Substitutions in a nanobody against a Clostridium toxin domain

How does a binder grip a surface where greasy and aromatic side chains lie among loops rich in lysine and arginine? It has to cover the nonpolar patches while accommodating the charges around them. The target is a toxin C-terminal domain-containing protein from Clostridium, and the binder is a nanobody. All structures and effects described here are computed, and none has been measured.

Target sequence: MKKKLKNKFEKPVRHPIPKIPPEGYLKINQRSRCGQAIYFNKKTKIYITPDVDQHNGGYWKVAYSPDALNSKSTRLGTYNKDLSKRIGD

Starting nanobody: QVQLVETGGGLVQAGGSLRLSCAASGSTDDIEHMGWFRQAPGKEREFVATIDVVFGRTYYADSVKGRFTISRDNGKNMVYLQMHSLKPEDTAIYYCAALLINLSSGKPLEQYWGQGTQVTVSS

Backbone model:
Amino acid sequence: MKKKLKNKFEKPVRHPIPKIPPEGYLKINQRSRCGQAIYFNKKTKIYITPDVDQHNGGYWKVAYSPDALNSKSTRLGTYNKDLSKRIGD
Amino acid sequence: QVQLVETGGGLVQAGGSLRLSCAASGSTDDIEHMGWFRQAPGKEREFVATIDVVFGRTYYADSVKGRFTISRDNGKNMVYLQMHSLKPEDTAIYYCAALLINLSSGKPLEQYWGQGTQVTVSS
Repeated sequence: MKKKLKNKFEKPVRHPIPKIPPEGYLKINQRSRCGQAIYFNKKTKIYITPDVDQHNGGYWKVAYSPDALNSKSTRLGTYNKDLSKRIGD
Repeated sequence: QVQLVETGGGLVQAGGSLRLSCAASGSTDDIEHMGWFRQAPGKEREFVATIDVVFGRTYYADSVKGRFTISRDNGKNMVYLQMHSLKPEDTAIYYCAALLINLSSGKPLEQYWGQGTQVTVSS
């Protein structure tokens, strides 16, 4: 518990826009405000969409509703490619 | 593994209030969000409210904004849903939910669910 989790990264790493969602996520008939596909996991009730801004090097925006994906104040956060790490808001 | 236990459900008249509680135990340090969903008979489970356990930010479904308040007791791994101005359409089983990263499952973002508590609002 002595190290700060986020202090190792000086600059975000830019990544290609994800085209294939993680396992369990299926495309829905709605797009984000940025025009990106939205995917839904029926087991977790989570919506995800590609993070085109990649401000903190994230791959996916994550939320409990499609509309909530559009603002960092309403999202669950932004996550890495396999959803194994929360990168930011 | 996380276990979630809800209490506080019951029968209440329209316009009344209830407070639901959820106690989390087990591997609670990995929880990133806690919240409430609800499920009426014959319907899909739907989102109600969530609280970000890291930043404290809350978010509500439109149908409950201004009537329901989610809060958290950091010292006891407790989450509460204060419900006011209850309507018959709020009748449902209310489920506590915890969203966490589970690296061992190969599906890192996982939602854990409690067993639910019944809320019935009579007209």

Numbering is sequential along each chain, without antibody conventions. Every substitution is in the binder. Each design is built on and compared with the reference, the best design so far.

Design 1 makes T50L and Y59M in CDR2. T50 touches target Y64, while Y59 hydrogen-bonds to target S65 and rests on A68 and T74. Is the variant predicted to hold on as well as before?

Result: No, far less well. L50 still meets Y64, but M59 keeps only T74. Losing the tyrosine's ring and hydroxyl may contribute.

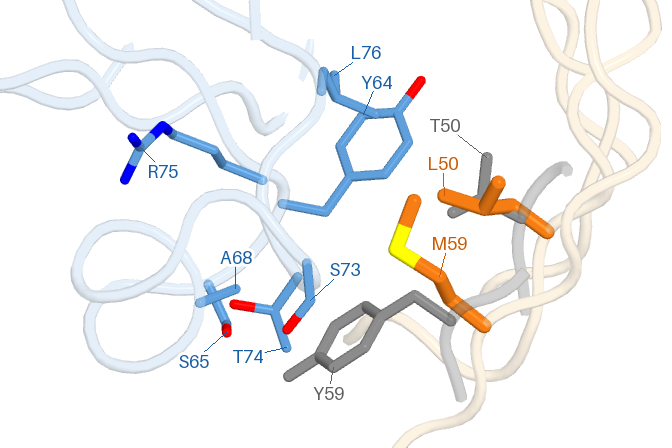
Binder T50L and Y59M near target Y64, S65, A68 and T74, with old side chains gray, new ones orange and target residues blue. Only one of the repeated predictions is pictured each time, with dashes for its possible hydrogen bonds; some don't hold up in repeat predictions, and the text doesn't count them.

Design 2 combines R57Y in CDR2 with L99K in CDR3. R57 touches target S73 and pairs with D89, close to the like-charged R86; L99 touches target I46. How does predicted affinity change?

Result: It falls sharply, and the binder cannot be placed reliably. A charge beside nonpolar I46 is one plausible cost.

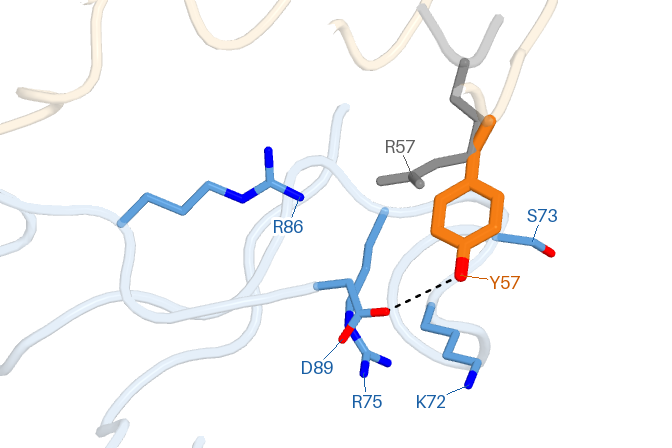
Binder R57Y near target S73, R86 and D89.

Design 3 makes H33F in CDR1 and V54D in CDR2. H33 lies against target L76 and hydrogen-bonds to its backbone; V54 has no lasting contact. What does this do to predicted affinity?

Result: It lowers it greatly. The pose is too uncertain for contacts to explain why.

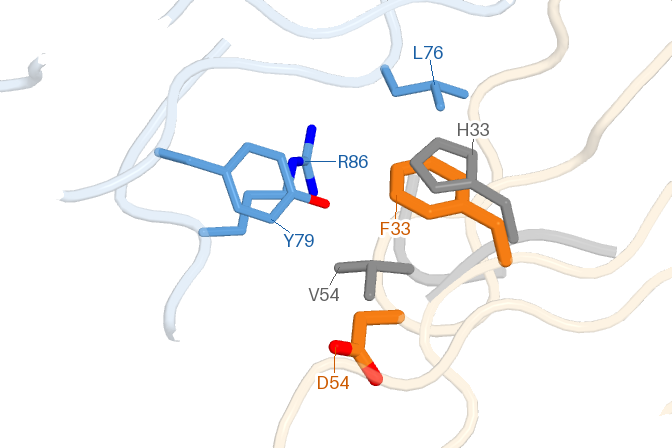
Binder H33F and V54D near target L76, Y79 and R86.

Design 4 makes L109I and Q111L in CDR3. L109 sits on target I46 and Y79, and Q111 hydrogen-bonds to target Y64 and the T44 backbone. Does predicted binding improve?

Result: No, it is much worse, with no dependable pose. Leucine cannot supply glutamine's side-chain hydrogen bonds, and isoleucine's branching may fit poorly.

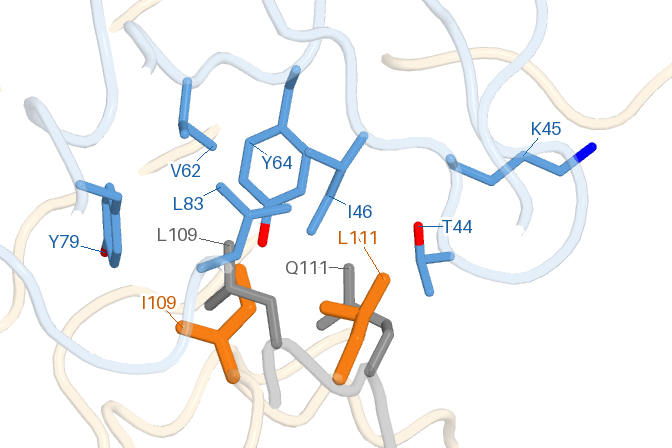
Binder L109I and Q111L near target T44, I46, Y64 and Y79.

Design 5 joins V54D, at a position without steady contact, to I101Y in CDR3. I101 touches target Y79, S84 and K85. Is this predicted to be the better binder?

Result: No, far worse. Y101 reaches target R86 and bonds to its backbone, but binder E32 and D52 lose their hold on that arginine. The larger ring may disturb their arrangement, though D54, still making no contact, could also be responsible.

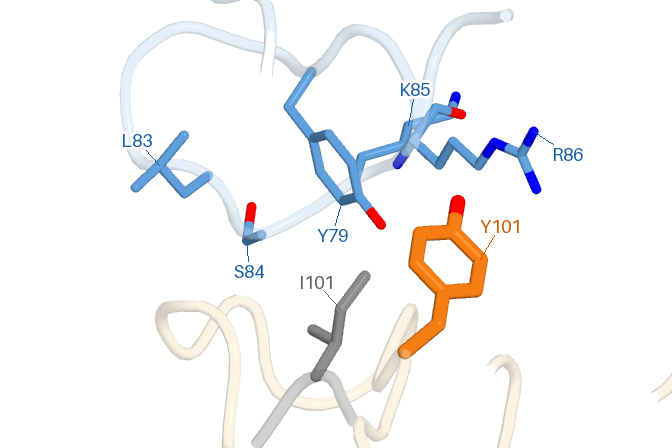
Binder I101Y near target Y79, S84, K85 and R86.

Design 6 differs from the reference by D29S in CDR1 and N102D in CDR3, neither at a steady contact. How would its affinity compare?

Result: Predicted affinity is much lower. Neither new residue engages the target. Binder L99 leaves target I46 and binder Q111 settles on target Y64, but these shifts hardly explain the drop.

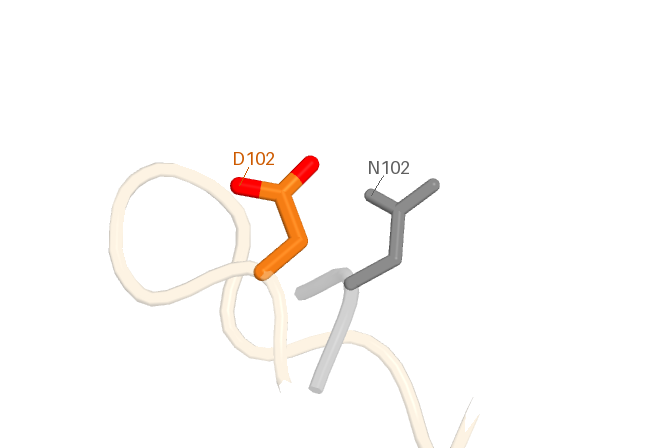
Binder N102D, with no target residue close enough to draw.

Design 7 makes T50I and, in CDR3, K107Y. T50 touches target Y64, and K107 has no regular partner. Is the modelled grip as good as before?

Result: No, it is far weaker. I50 touches target Y64 and L76, and Y107 meets target E23. The added contacts leave the loss unexplained.

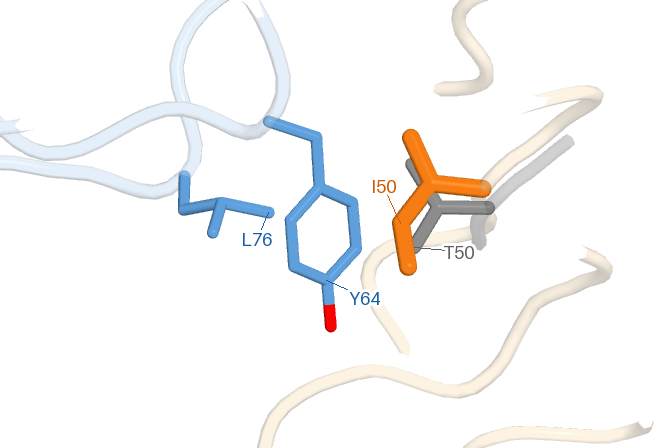
Binder T50I near target Y64 and L76.

Design 8 makes R57H, at the partner of target S73 and D89, and K107R, at an unengaged position. What change in affinity is expected?

Result: A steep predicted fall, with no trustworthy pose. Histidine is shorter and mostly neutral, so it may not replace arginine's reach.

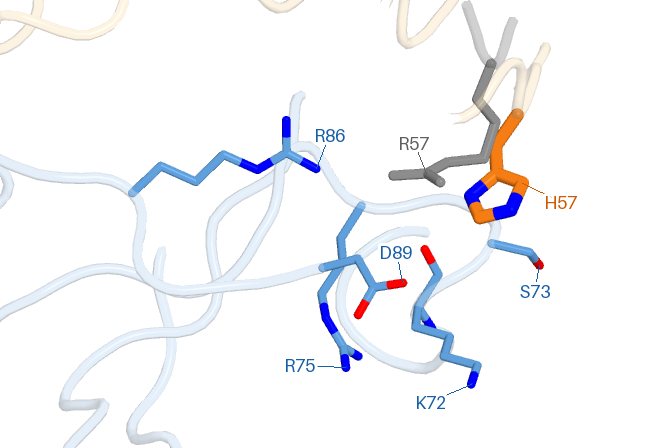
Binder R57H near target S73, R86 and D89.

Design 9 makes F55S in CDR2 and Q111K. F55 rests on target R86, and Q111 bonds to target T44 and Y64. What happens to predicted affinity?

Result: It drops a long way. S55 makes no steady contact. K111 keeps the T44 backbone bond but only brushes Y64, and binder L99 and L109 both leave target I46. Lysine may unsettle this nonpolar patch.

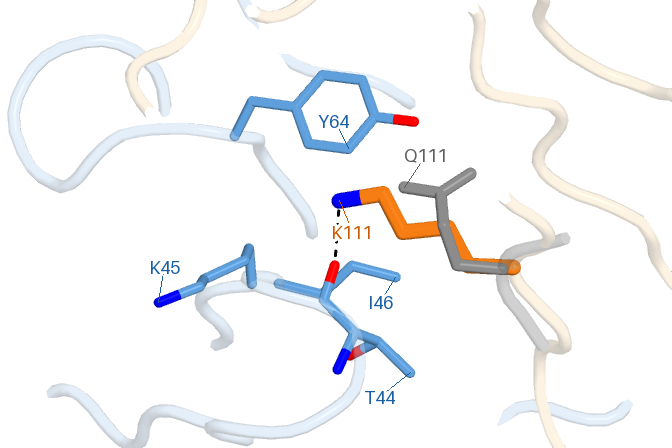
Binder Q111K near target T44, K45, I46 and Y64.

Design 10 makes Y59Q and L109N. Y59 meets target S65, A68 and T74, and L109 covers target I46 and Y79. Is binding predicted to go up?

Result: No, it goes far down, and the pose is unresolved. Small polar amides are probably poor covers for these surfaces.

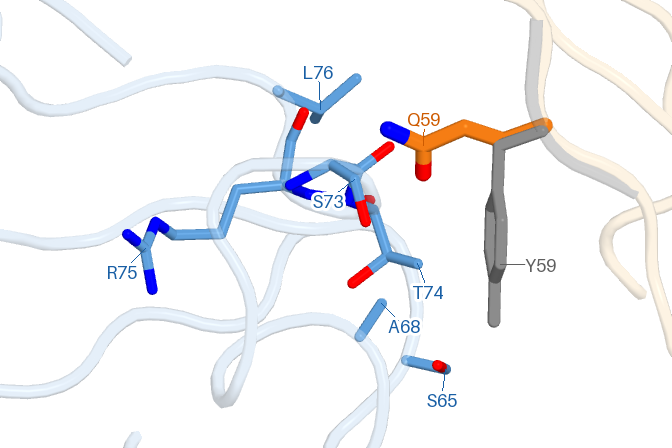
Binder Y59Q, laid onto the earlier design's pose, near target S65, A68 and T74.

Design 11 makes P108A and L109F in CDR3. P108 grazes target D82 and L83, while L109 touches target I46 and Y79. Is the variant the better predicted binder?

Result: No, it is much worse. A108 meets L83, and F109 adds target V62 and L83 to leucine's contacts. The extra packing does not explain this; losing proline's rigidity might.

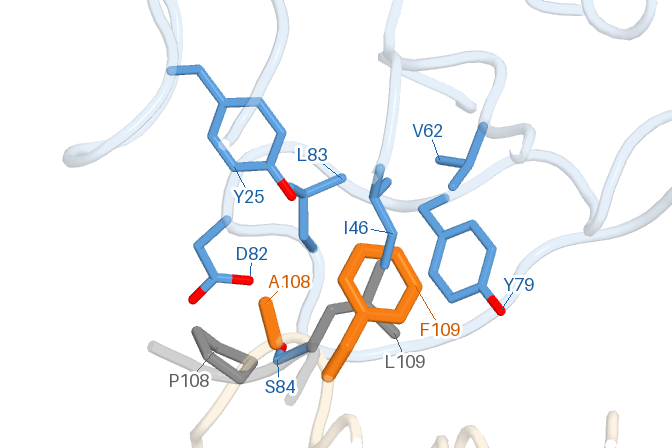
Binder P108A and L109F near target I46, V62, Y79 and L83.

Design 12 makes F55M, which replaces the ring against target R86, and L99F, beside target I46. How would it compare with the reference?

Result: Its predicted affinity is far lower, and its placement is uncertain. A ring at 99 may crowd the interface.

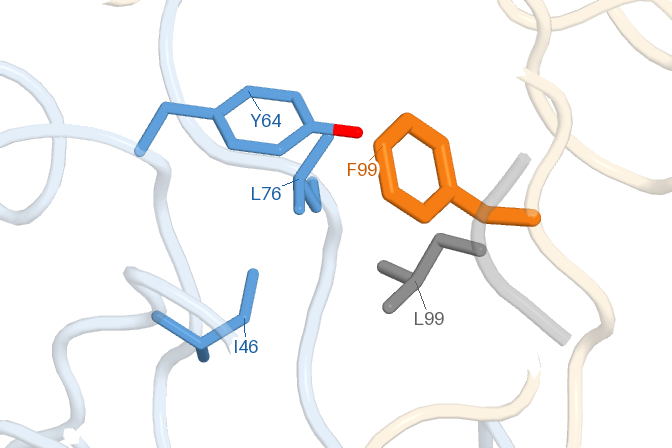
Binder L99F near target I46, Y64 and L76.

Design 13 makes R57V, facing target S73 and D89, and L109W, facing target I46 and Y79. Is it expected to hold the target as well?

Result: No, the predicted hold is far poorer, and no clear pose emerges. Valine lacks arginine's polar reach, and tryptophan may be too bulky.

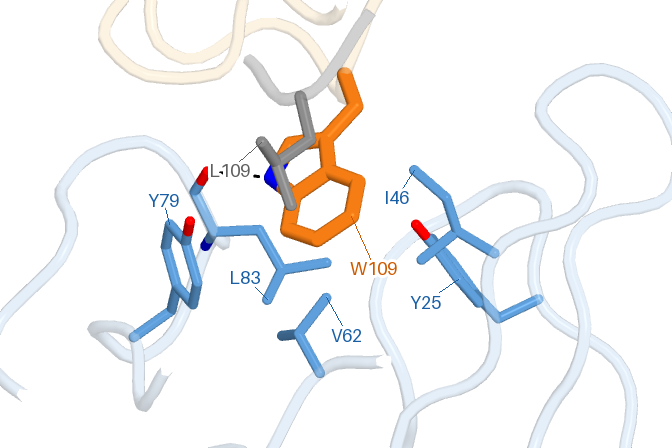
Binder L109W near target I46, V62, Y79 and L83.

Design 14 makes R57Y and L99I. R57 pairs with target D89 and touches S73, while L99 touches target I46. How does predicted affinity respond?

Result: It falls heavily. Y57 lies on target K72 and S73 and hydrogen-bonds to D89. I99 trades I46 for target Y64 and L76, while binder I101 loses target S84 and K85, suggesting that CDR3 sits differently.

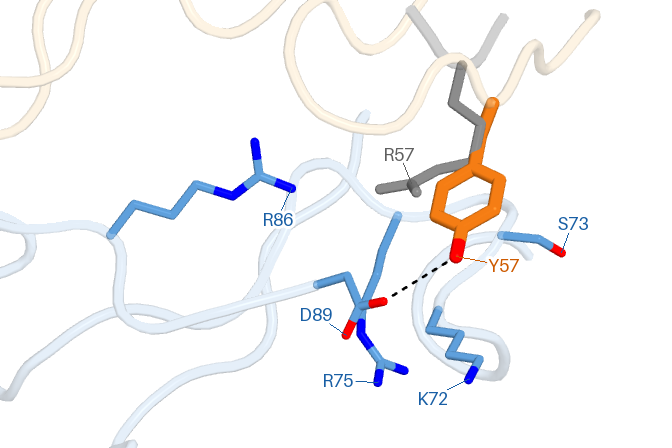
Binder R57Y near target K72, S73 and D89.

Design 15 makes H33L and Q111L. H33 bonds to the backbone of target L76, and Q111 to target T44 and Y64. What is the predicted effect on affinity?

Result: A large reduction, with no reliable pose. Design 4 also carries Q111L, which hints that 111 needs its polar amide.

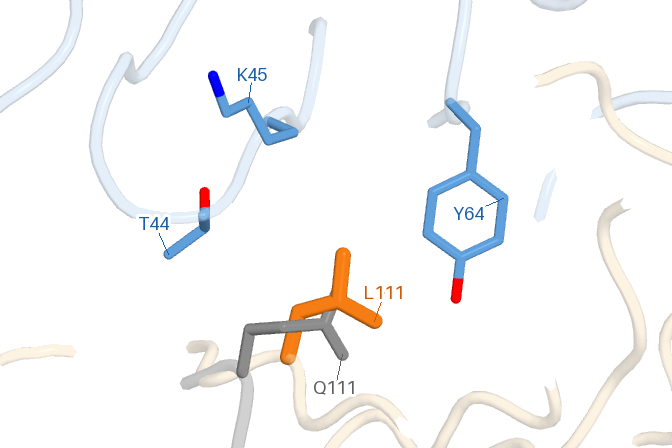
Binder Q111L near target T44, K45 and Y64.

Design 16 makes F55S and K107E. F55 lies on target R86, and K107 has no steady contact. Does predicted binding improve?

Result: Yes, it goes up, and both substitutions pass into the new reference. S55 gives up R86, while E107 forms a salt bridge with target K43, hydrogen-bonds to N41 and touches E23. Reversing the charge beside K43 is the likely benefit, though it is not isolated. F55S is evidently tolerable here, which casts more suspicion on Q111K in design 9.

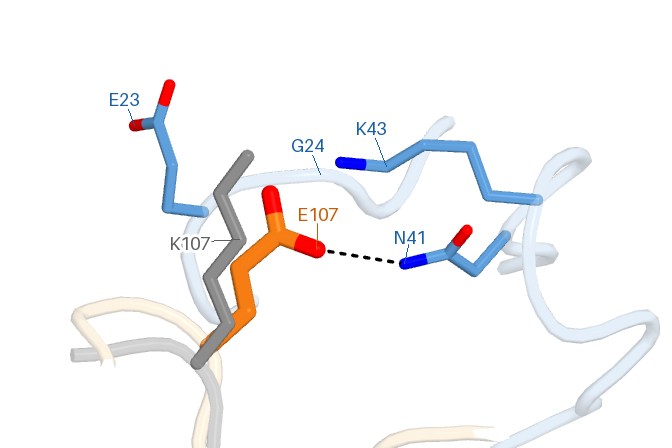
Binder K107E near target E23, N41 and K43.

Design 17 adds H33F and, in CDR3, G106R. H33 touches target L76 and bonds to its backbone, while G106 has no lasting contact. Is this predicted to be the better binder?

Result: Yes, it is predicted better, and both substitutions are kept. F33 lies against target L76 and R86, and R106 forms a salt bridge with target E23. Binder R57 exchanges target D89 for backbone bonds to K72 and S73, and binder E32 loses its bond to target Y79. The new charge pair and ring packing may both help. H33F also appears in design 3, so that loss may owe more to V54D or to the different background.

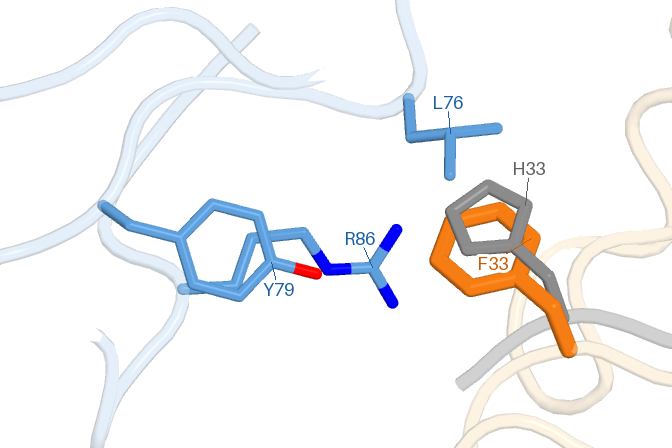
Binder H33F near target L76, Y79 and R86.

The best design overall is design 17, carrying H33F, F55S, G106R and K107E. It has a confidently modelled interface and is predicted to bind far better than the start.

Final nanobody: QVQLVETGGGLVQAGGSLRLSCAASGSTDDIEFMGWFRQAPGKEREFVATIDVVSGRTYYADSVKGRFTISRDNGKNMVYLQMHSLKPEDTAIYYCAALLINLSSREPLEQYWGQGTQVTVSS

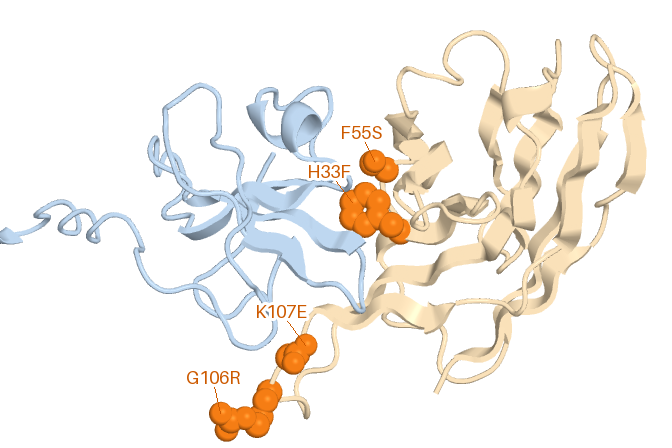
The final complex, with the target pale blue, the binder pale orange and side chains that differ from the start as orange spheres.

What does this target want? The predictions favor close nonpolar packing at the centre: binder L99 and L109 on target I46, L109 also on Y79 and L83, framework F37 and F47 on Y64, and F33 on L76. Around this they favor matched charges: binder E107 with target K43, R106 with E23, E44 with K45, and E32 and D52 with R86. They also favor an amide at binder 111 for target T44 and Y64, arginine at 57 for the backbone of target K72 and S73, and tyrosine at 59 against target T74. A ring at binder 55 appears dispensable.

The predictions disfavor designs that replace binder L99, L109, R57, Y59 or Q111, enlarge T50 or I101, or put aspartate at 54. Because substitutions come in pairs, each individual preference remains an inference. Extra contacts alone do not ensure a gain, and both predicted improvements add a complementary charge at the edge of the interface while leaving the central leucines in place.